# Designing a minibinder against asparagine–tRNA ligase

A tyrosine on a helix is the landmark of this site on asparagine–tRNA ligase, the enzyme that attaches asparagine to its tRNA. Around it lie other aromatic side chains and a strand whose edge can pair with a binder. All structures and binding effects described here are computed, and none has been measured.

Target sequence: MTGSAPEGTTDLFETNYFDQKAYLSQSGQLYMEAAAMAFGKVFSFGPTFRAEKSKTRRHLIEFWMMEPEMAFMHQEESLQIQEEYVAFLVQNLLDNCDYALHVLERDRTVLEKYTKLPYPRISYDDAVTLLQENGFDDIEWGEDFGAPHETFIANSFDQPVFILNYPKDTKPFYMKPHPTREDIVICADLIAPEGYGEIIGGSERATDYNYLLEQIRNHGLDENEYSWYLDLRRYGSVPHAGFGLGLERAVTWLAGIEHVREAIPFPRLLNRIYP

Starting binder, 67 residues: DFLEITAKRLKLLAKALGKEPSYIIVDEEKETVYLILPKDENGNFAVISVSKSGDLYKVNIFFFKAN

Modelled complex:
Amino acid sequence: MTGSAPEGTTDLFETNYFDQKAYLSQSGQLYMEAAAMAFGKVFSFGPTFRAEKSKTRRHLIEFWMMEPEMAFMHQEESLQIQEEYVAFLVQNLLDNCDYALHVLERDRTVLEKYTKLPYPRISYDDAVTLLQENGFDDIEWGEDFGAPHETFIANSFDQPVFILNYPKDTKPFYMKPHPTREDIVICADLIAPEGYGEIIGGSERATDYNYLLEQIRNHGLDENEYSWYLDLRRYGSVPHAGFGLGLERAVTWLAGIEHVREAIPFPRLLNRIYP
Amino acid sequence: DFLEITAKRLKLLAKALGKEPSYIIVDEEKETVYLILPKDENGNFAVISVSKSGDLYKVNIFFFKAN
């Protein structure tokens, strides 16, 4: 025993208690659903990792995410929270970051449009039609959107746009099926304008035991590993919804830059956007 | 108090998830409760941390692999 460390007791616990480093897992959202059942409204805020392929090896890129999960919530209220949060971030930037906006030469009149709610919404169905009518001949219903598709759709609006209710087969197994269309799920991606792409992804979560079991099987997952997740539905299903906001992409969009590193001369902008 | 109530809720959560035995660690200085879940068949386990943030609960999930 080395004696007391005067600072960072939690850090010593996380680092030394198990004599190993923690890793990130895509299963984290499933545990957040469980936590929401026990505590009501929960959120996580911190780093997550996404693998990025290179020509010779795979790279992990650290992303900061804010991920709420909320019991007794349907998708409509979740969308309202999402757009209110984004509009709040924009308004806070306009109110408190004059110097950074000046140095970045950010057009404040563009940002002011993003404070106005509600944000526009387009269904996946209508988005596919819009693309097909405008020269995207190779996109068909059932396919996910690429960056050129998202950019074109978003350029049709002066604000962030929600794309709603994607095909079930393009989305994770836990998303709630649409009540009258078996081939779509109750989800939304919020696409930033100016070509920045998706800043929020989210959905209402499925609450039916048999539906979830079927989806786990259809995704080739081991249902025994998910029995605890399925059991959350056995003792009373409540509607719940969640979403994740990618902080790096949101910052680059709001600052009008391509990478967070381009804001290095203005480190206080990054601190003000990060909580 | 918050820490005692949260610890009780986390133990009940572990039981409802079928993840026993589980263990609680309380950090009074950071006002955080940790739930340590049992190792799975591959020796991997999760730790759930809970702290209060205004009217919300801040939750983090940590994953650990077998040696």

That tyrosine is target Y31. The binder's first helix lies against target F39 and W228, while its fourth strand makes backbone hydrogen bonds to target Y23, K41 and F43. Each round applies one or more swaps to the baseline, meaning the best design so far.

## The end of the binder helix

Round 1 tries L17F, replacing a helix leucine that rests against target W228 and L232. The swap comes out behind in the prediction and is dropped. The phenylalanine touches target A34 and W228 but loses L232, and binder I25 and I36 part from target Y17 and F18. A rigid ring may fit this corner only by disturbing contacts elsewhere.

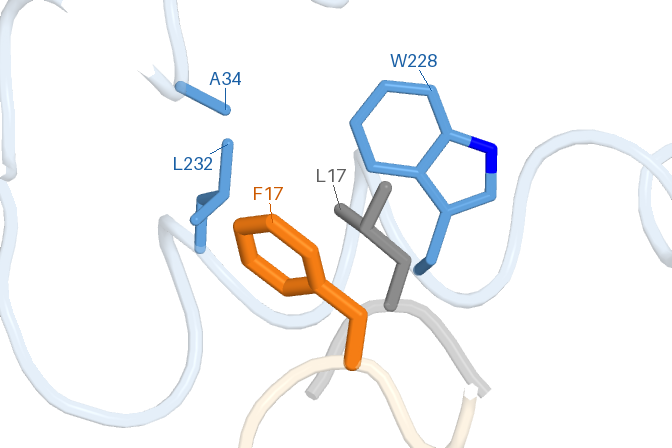
L17F beside target A34, W228 and L232, with the old side chain gray, the new one orange and target residues blue. In every panel, a dashed line is a polar contact in that particular model; the text counts only contacts that most of the models share.

Round 2 tries L17M on the same leucine, next to target W228 and L232. Predicted affinity is higher, and L17M enters the baseline. Methionine touches target Y31 and W228, and binder A46 and I48 now meet Y31 too. Its flexible, unbranched chain probably settles among these rings more easily than leucine or phenylalanine.

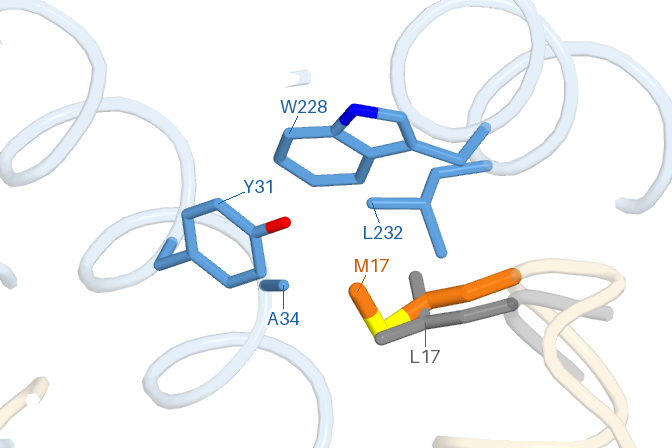
L17M with target Y31, A34, W228 and L232.

## The binder's tail and first strand

Round 3 makes N67S at the binder's C-terminus, where asparagine has no lasting contact with the target. Predicted affinity is about the same, so the baseline stays. Serine finds no partner either, which fits a position outside the interface.

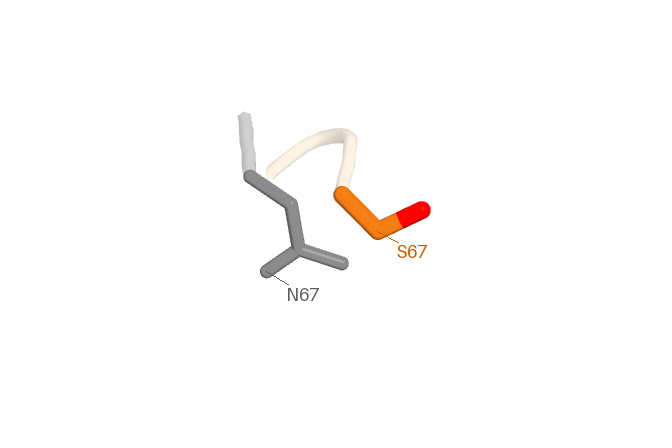
N67S, with no target residue near enough to draw.

Round 4 combines I25G/K65R. In the baseline, I25 on the first strand has no steady partner, and K65 in the tail leans on target Y23. The pair is predicted to destabilize the complex and is set aside. Arginine still meets Y23 and glycine makes no contact, but the binder shifts on the target. Glycine may loosen the strand, although the two effects cannot be separated.

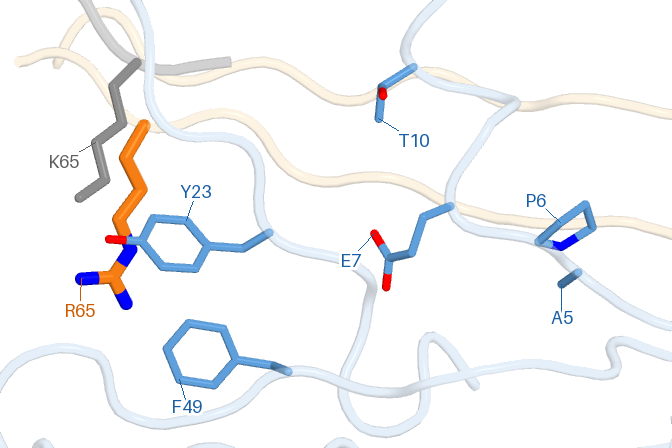
K65R amid target residues including E7, T10, Y23 and F49.

## The middle strands of the binder

Round 5 tests I48L on the third strand, where isoleucine touches target Y31. The variant comes out level in the prediction and is not kept. Leucine only grazes Y31, while binder F62 gains target E14, so the differences may offset each other.

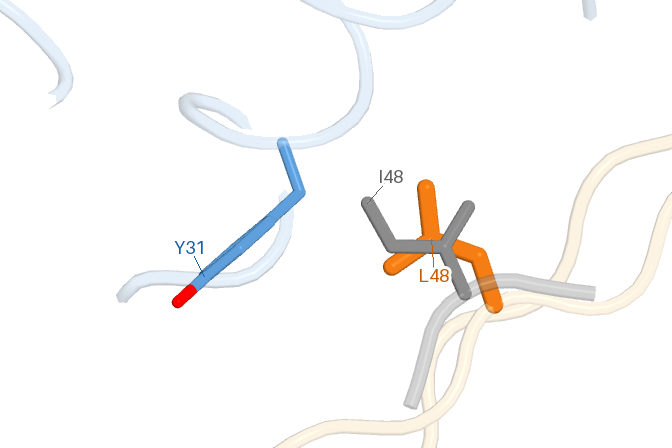
I48L next to target Y31.

Round 6 introduces Y34W/V50M. Binder Y34, on the second strand, has no persistent contact at this stage, and V50, on the third, sits against target F39. By the model, this design is far less likely to bind, and it is discarded. Tryptophan reaches target F13 and methionine keeps F39, but binder L37 loses target Y31 and binder V59 loses target A35. Extra bulk at either position may prevent close seating nearby.

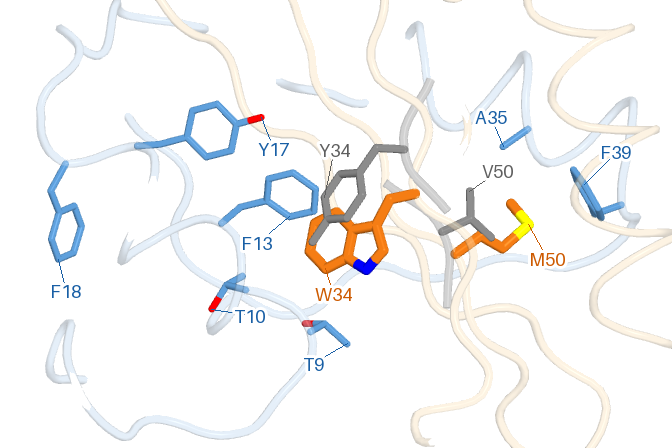
Y34W/V50M with target residues including F13, Y17, F18, A35 and F39.

Round 7 brings together A46V/N67S. Binder A46, on the third strand, touches target Y31, while N67 has no partner. The pair is predicted to stabilize the complex, and both swaps join L17M in the baseline. Valine keeps the Y31 contact and serine stays free. Binder I25 and F45 pick up target Y17 and F18, while binder I48 eases off Y31.

Since N67S alone makes little difference, A46V is the likely cause. Valine suits a strand and offers the tyrosine ring more nonpolar surface than alanine does.

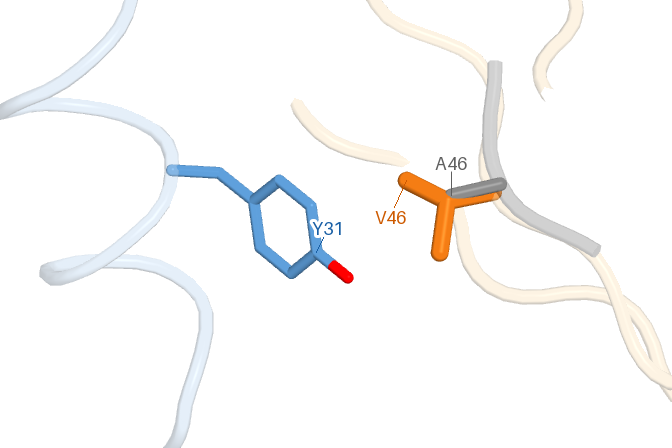
A46V beside target Y31.

## The fourth strand

Round 8 makes F62Y, adding a hydroxyl to a ring that lies against target E14 and A22. Predicted affinity hardly moves, and the baseline keeps phenylalanine. Tyrosine merely brushes target Y23 and L24, and binder F64 gains target Y17 as some other contacts lapse. The original contacts of position 62 thus seem dispensable.

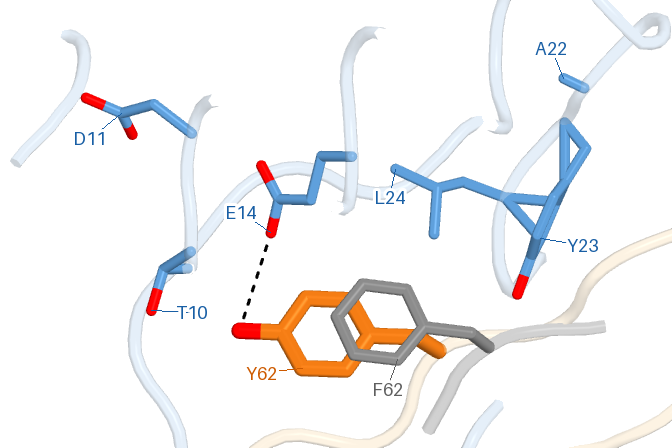
F62Y near target E14, A22, Y23 and L24.

Round 9 tries I61Y/F64M. Binder I61 touches target Y31 and M32, and binder F64 nestles among target E14, F18, Q20, K21 and A22. The design comes out far behind in the prediction, so neither swap is kept. Tyrosine meets target G28 and Y31, methionine has no stable contact, and the binder changes position. Crowding at 61, loss of the ring at 64, or both could be responsible.

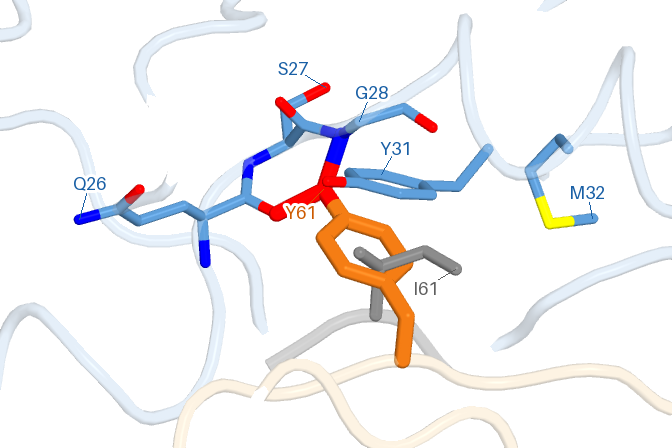
I61Y with target Q26, S27, G28, Y31 and M32.

## Facing target F39, Y17 and Y31

Round 10 tests R9K in the helix, where arginine lies along target F39. The model finds binding about equally likely, and arginine stays. Lysine keeps F39 and donates a hydrogen bond to the backbone of target A38. However, the losses elsewhere include the backbone bond between binder F63 and target Y23, which may cancel the gain.

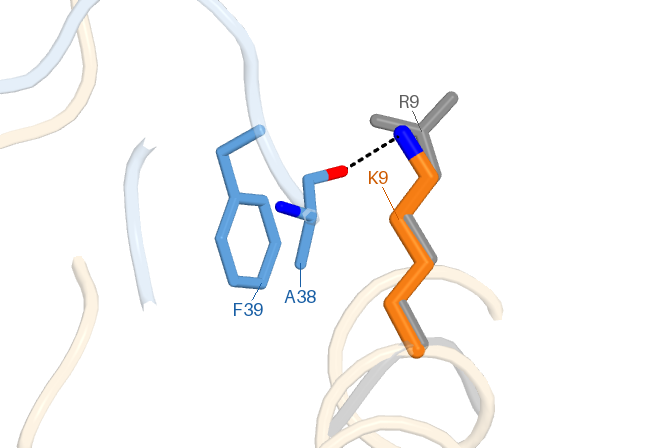
R9K beside target A38 and F39.

Round 11 makes I25V, shortening a side chain that now touches target Y17. Predicted affinity is essentially unchanged, as is the baseline. Valine also reaches Y17, suggesting that isoleucine's extra carbon adds little.

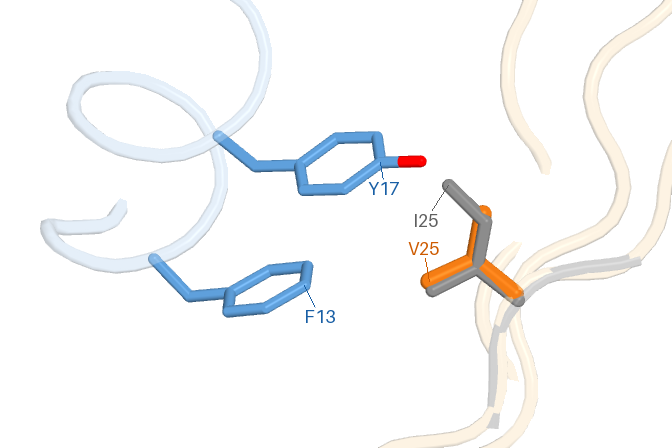
I25V with target F13 and Y17.

Round 12 repeats I48L, now with V46 present and the isoleucine only skimming target Y31. The prediction is a tie, and the swap is left out. Leucine skims Y31 as well. Binder I24, I25 and V26 engage target T2, A5 and G3 respectively, the last through a backbone hydrogen bond, while contacts with target Y17 and F18 are lost. This looks like an even trade between two patches.

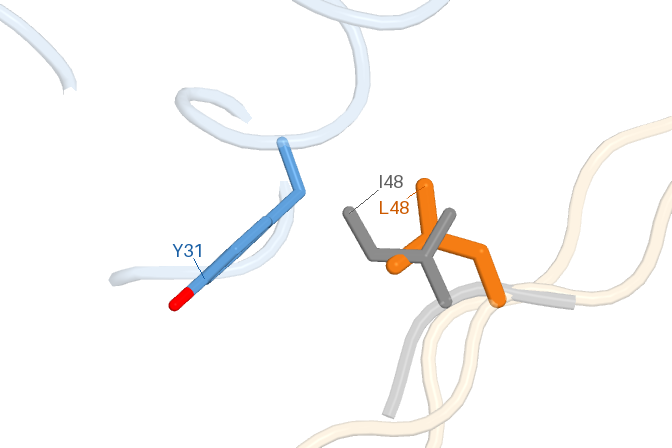
I48L and its target neighbor Y31.

## Around target E14 and F18

Round 13 pairs K30E/F62Y. Binder K30, in a loop, lightly touches target L12 and F13, and binder F62 rests on target E14 and A22. The pair has no clear effect on predicted stability and is not adopted. Glutamate finds no partner and tyrosine just grazes target L24. The charge reversal probably lies too near the rim to matter.

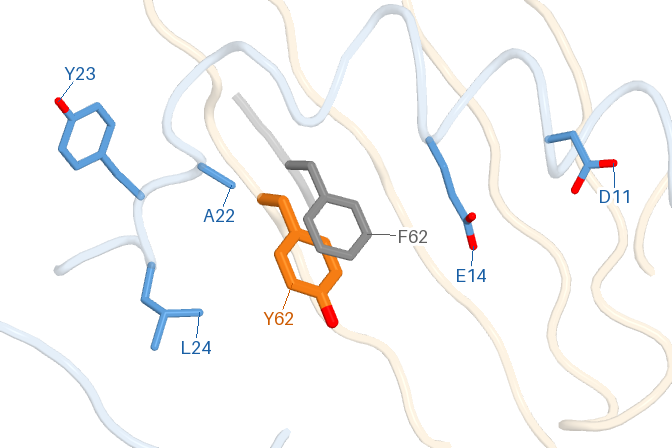
F62Y among target D11, E14, A22, Y23 and L24.

Round 14 combines I25V/F64R. The isoleucine touches target Y17, and the phenylalanine spans target E14, F18 and Q20 through A22. Predicted affinity is similar, so the baseline holds. Valine loses its contact, and binder I36, F45 and V47 leave target F18. Arginine lies against target L12, F13 and Q20, hydrogen bonding to Q20 and to the backbone of the other two. These polar bonds may compensate for the missing ring.

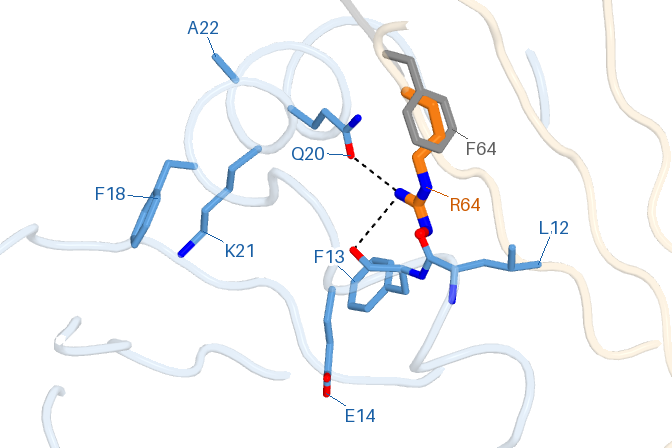
F64R with target residues including L12, F13, F18 and Q20.

## The flanks of the site

Round 15 tries S53V on the third strand, where serine touches target F43. It comes out neither ahead nor behind in the prediction, and serine remains. Valine meets the same ring, so added nonpolar surface seems to offer little here.

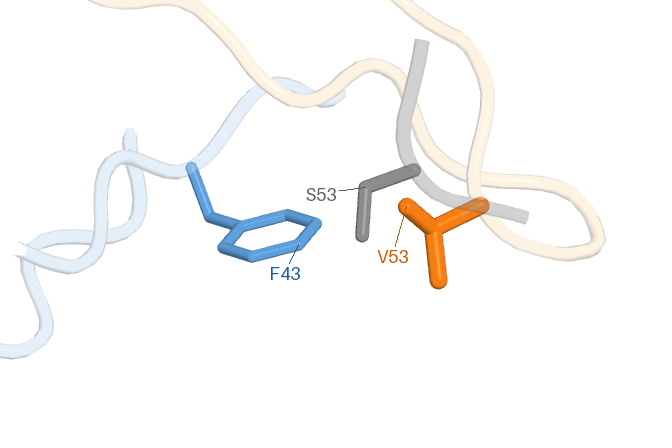
S53V next to target F43.

Round 16 introduces R9L/I36M. Binder R9 contacts target F39, and I36, on the second strand, contacts target F18. Predicted affinity is lower, and the pair is rejected. Leucine still touches F39, but methionine lets go of F18, as does binder F45, and the binder moves. Losing a branched strand residue or a helix charge could explain this, but neither swap is tested alone.

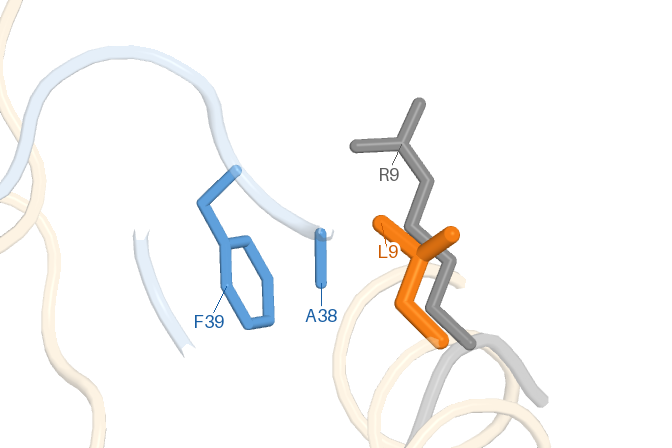
R9L beside target A38 and F39.

## The whole interface

The best design carries L17M/A46V/N67S. It comes out ahead of the starting binder in the prediction, and its interface is modelled with confidence.

Final sequence: DFLEITAKRLKLLAKAMGKEPSYIIVDEEKETVYLILPKDENGNFVVISVSKSGDLYKVNIFFFKAS

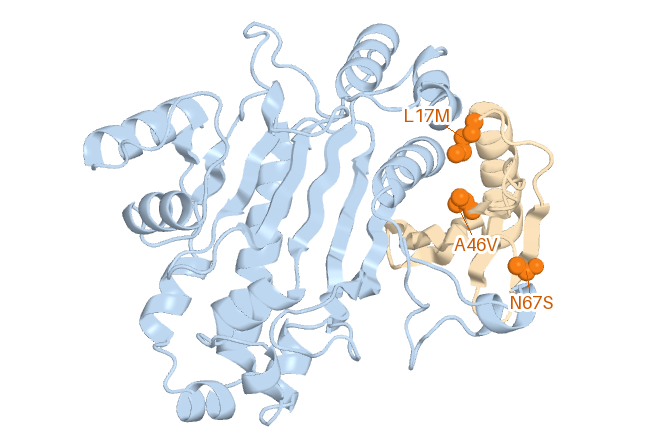
The final complex, with the target pale blue, the binder pale orange and the side chains of L17M/A46V/N67S as orange spheres.

The predictions favor a binder whose fourth strand runs across the site. Binder Y57 and V59 pair with the target backbone at K41 and F43, binder F63 pairs with target Y23, and binder I61 covers target Y31 and M32. Helix positions 6, 9 and 10 surround target F39. Both predicted gains arise beside target Y31, with flexible methionine at binder position 17 and, most likely, compact valine at 46.

The model tolerates lysine at binder position 9, valine at 25 or 53, leucine at 48, tyrosine at 62 and, alongside I25V, a hydrogen-bonding arginine at 64, without preferring them. It disfavors phenylalanine at 17 and the pairs I25G/K65R and R9L/I36M. Above all, the predictions argue against Y34W/V50M and I61Y/F64M. Each of these four pairs replaces a strand isoleucine or valine, so keeping such branched side chains at binder positions 25, 36, 50 and 61 is a reasonable precaution, though no single swap is shown to cause those losses.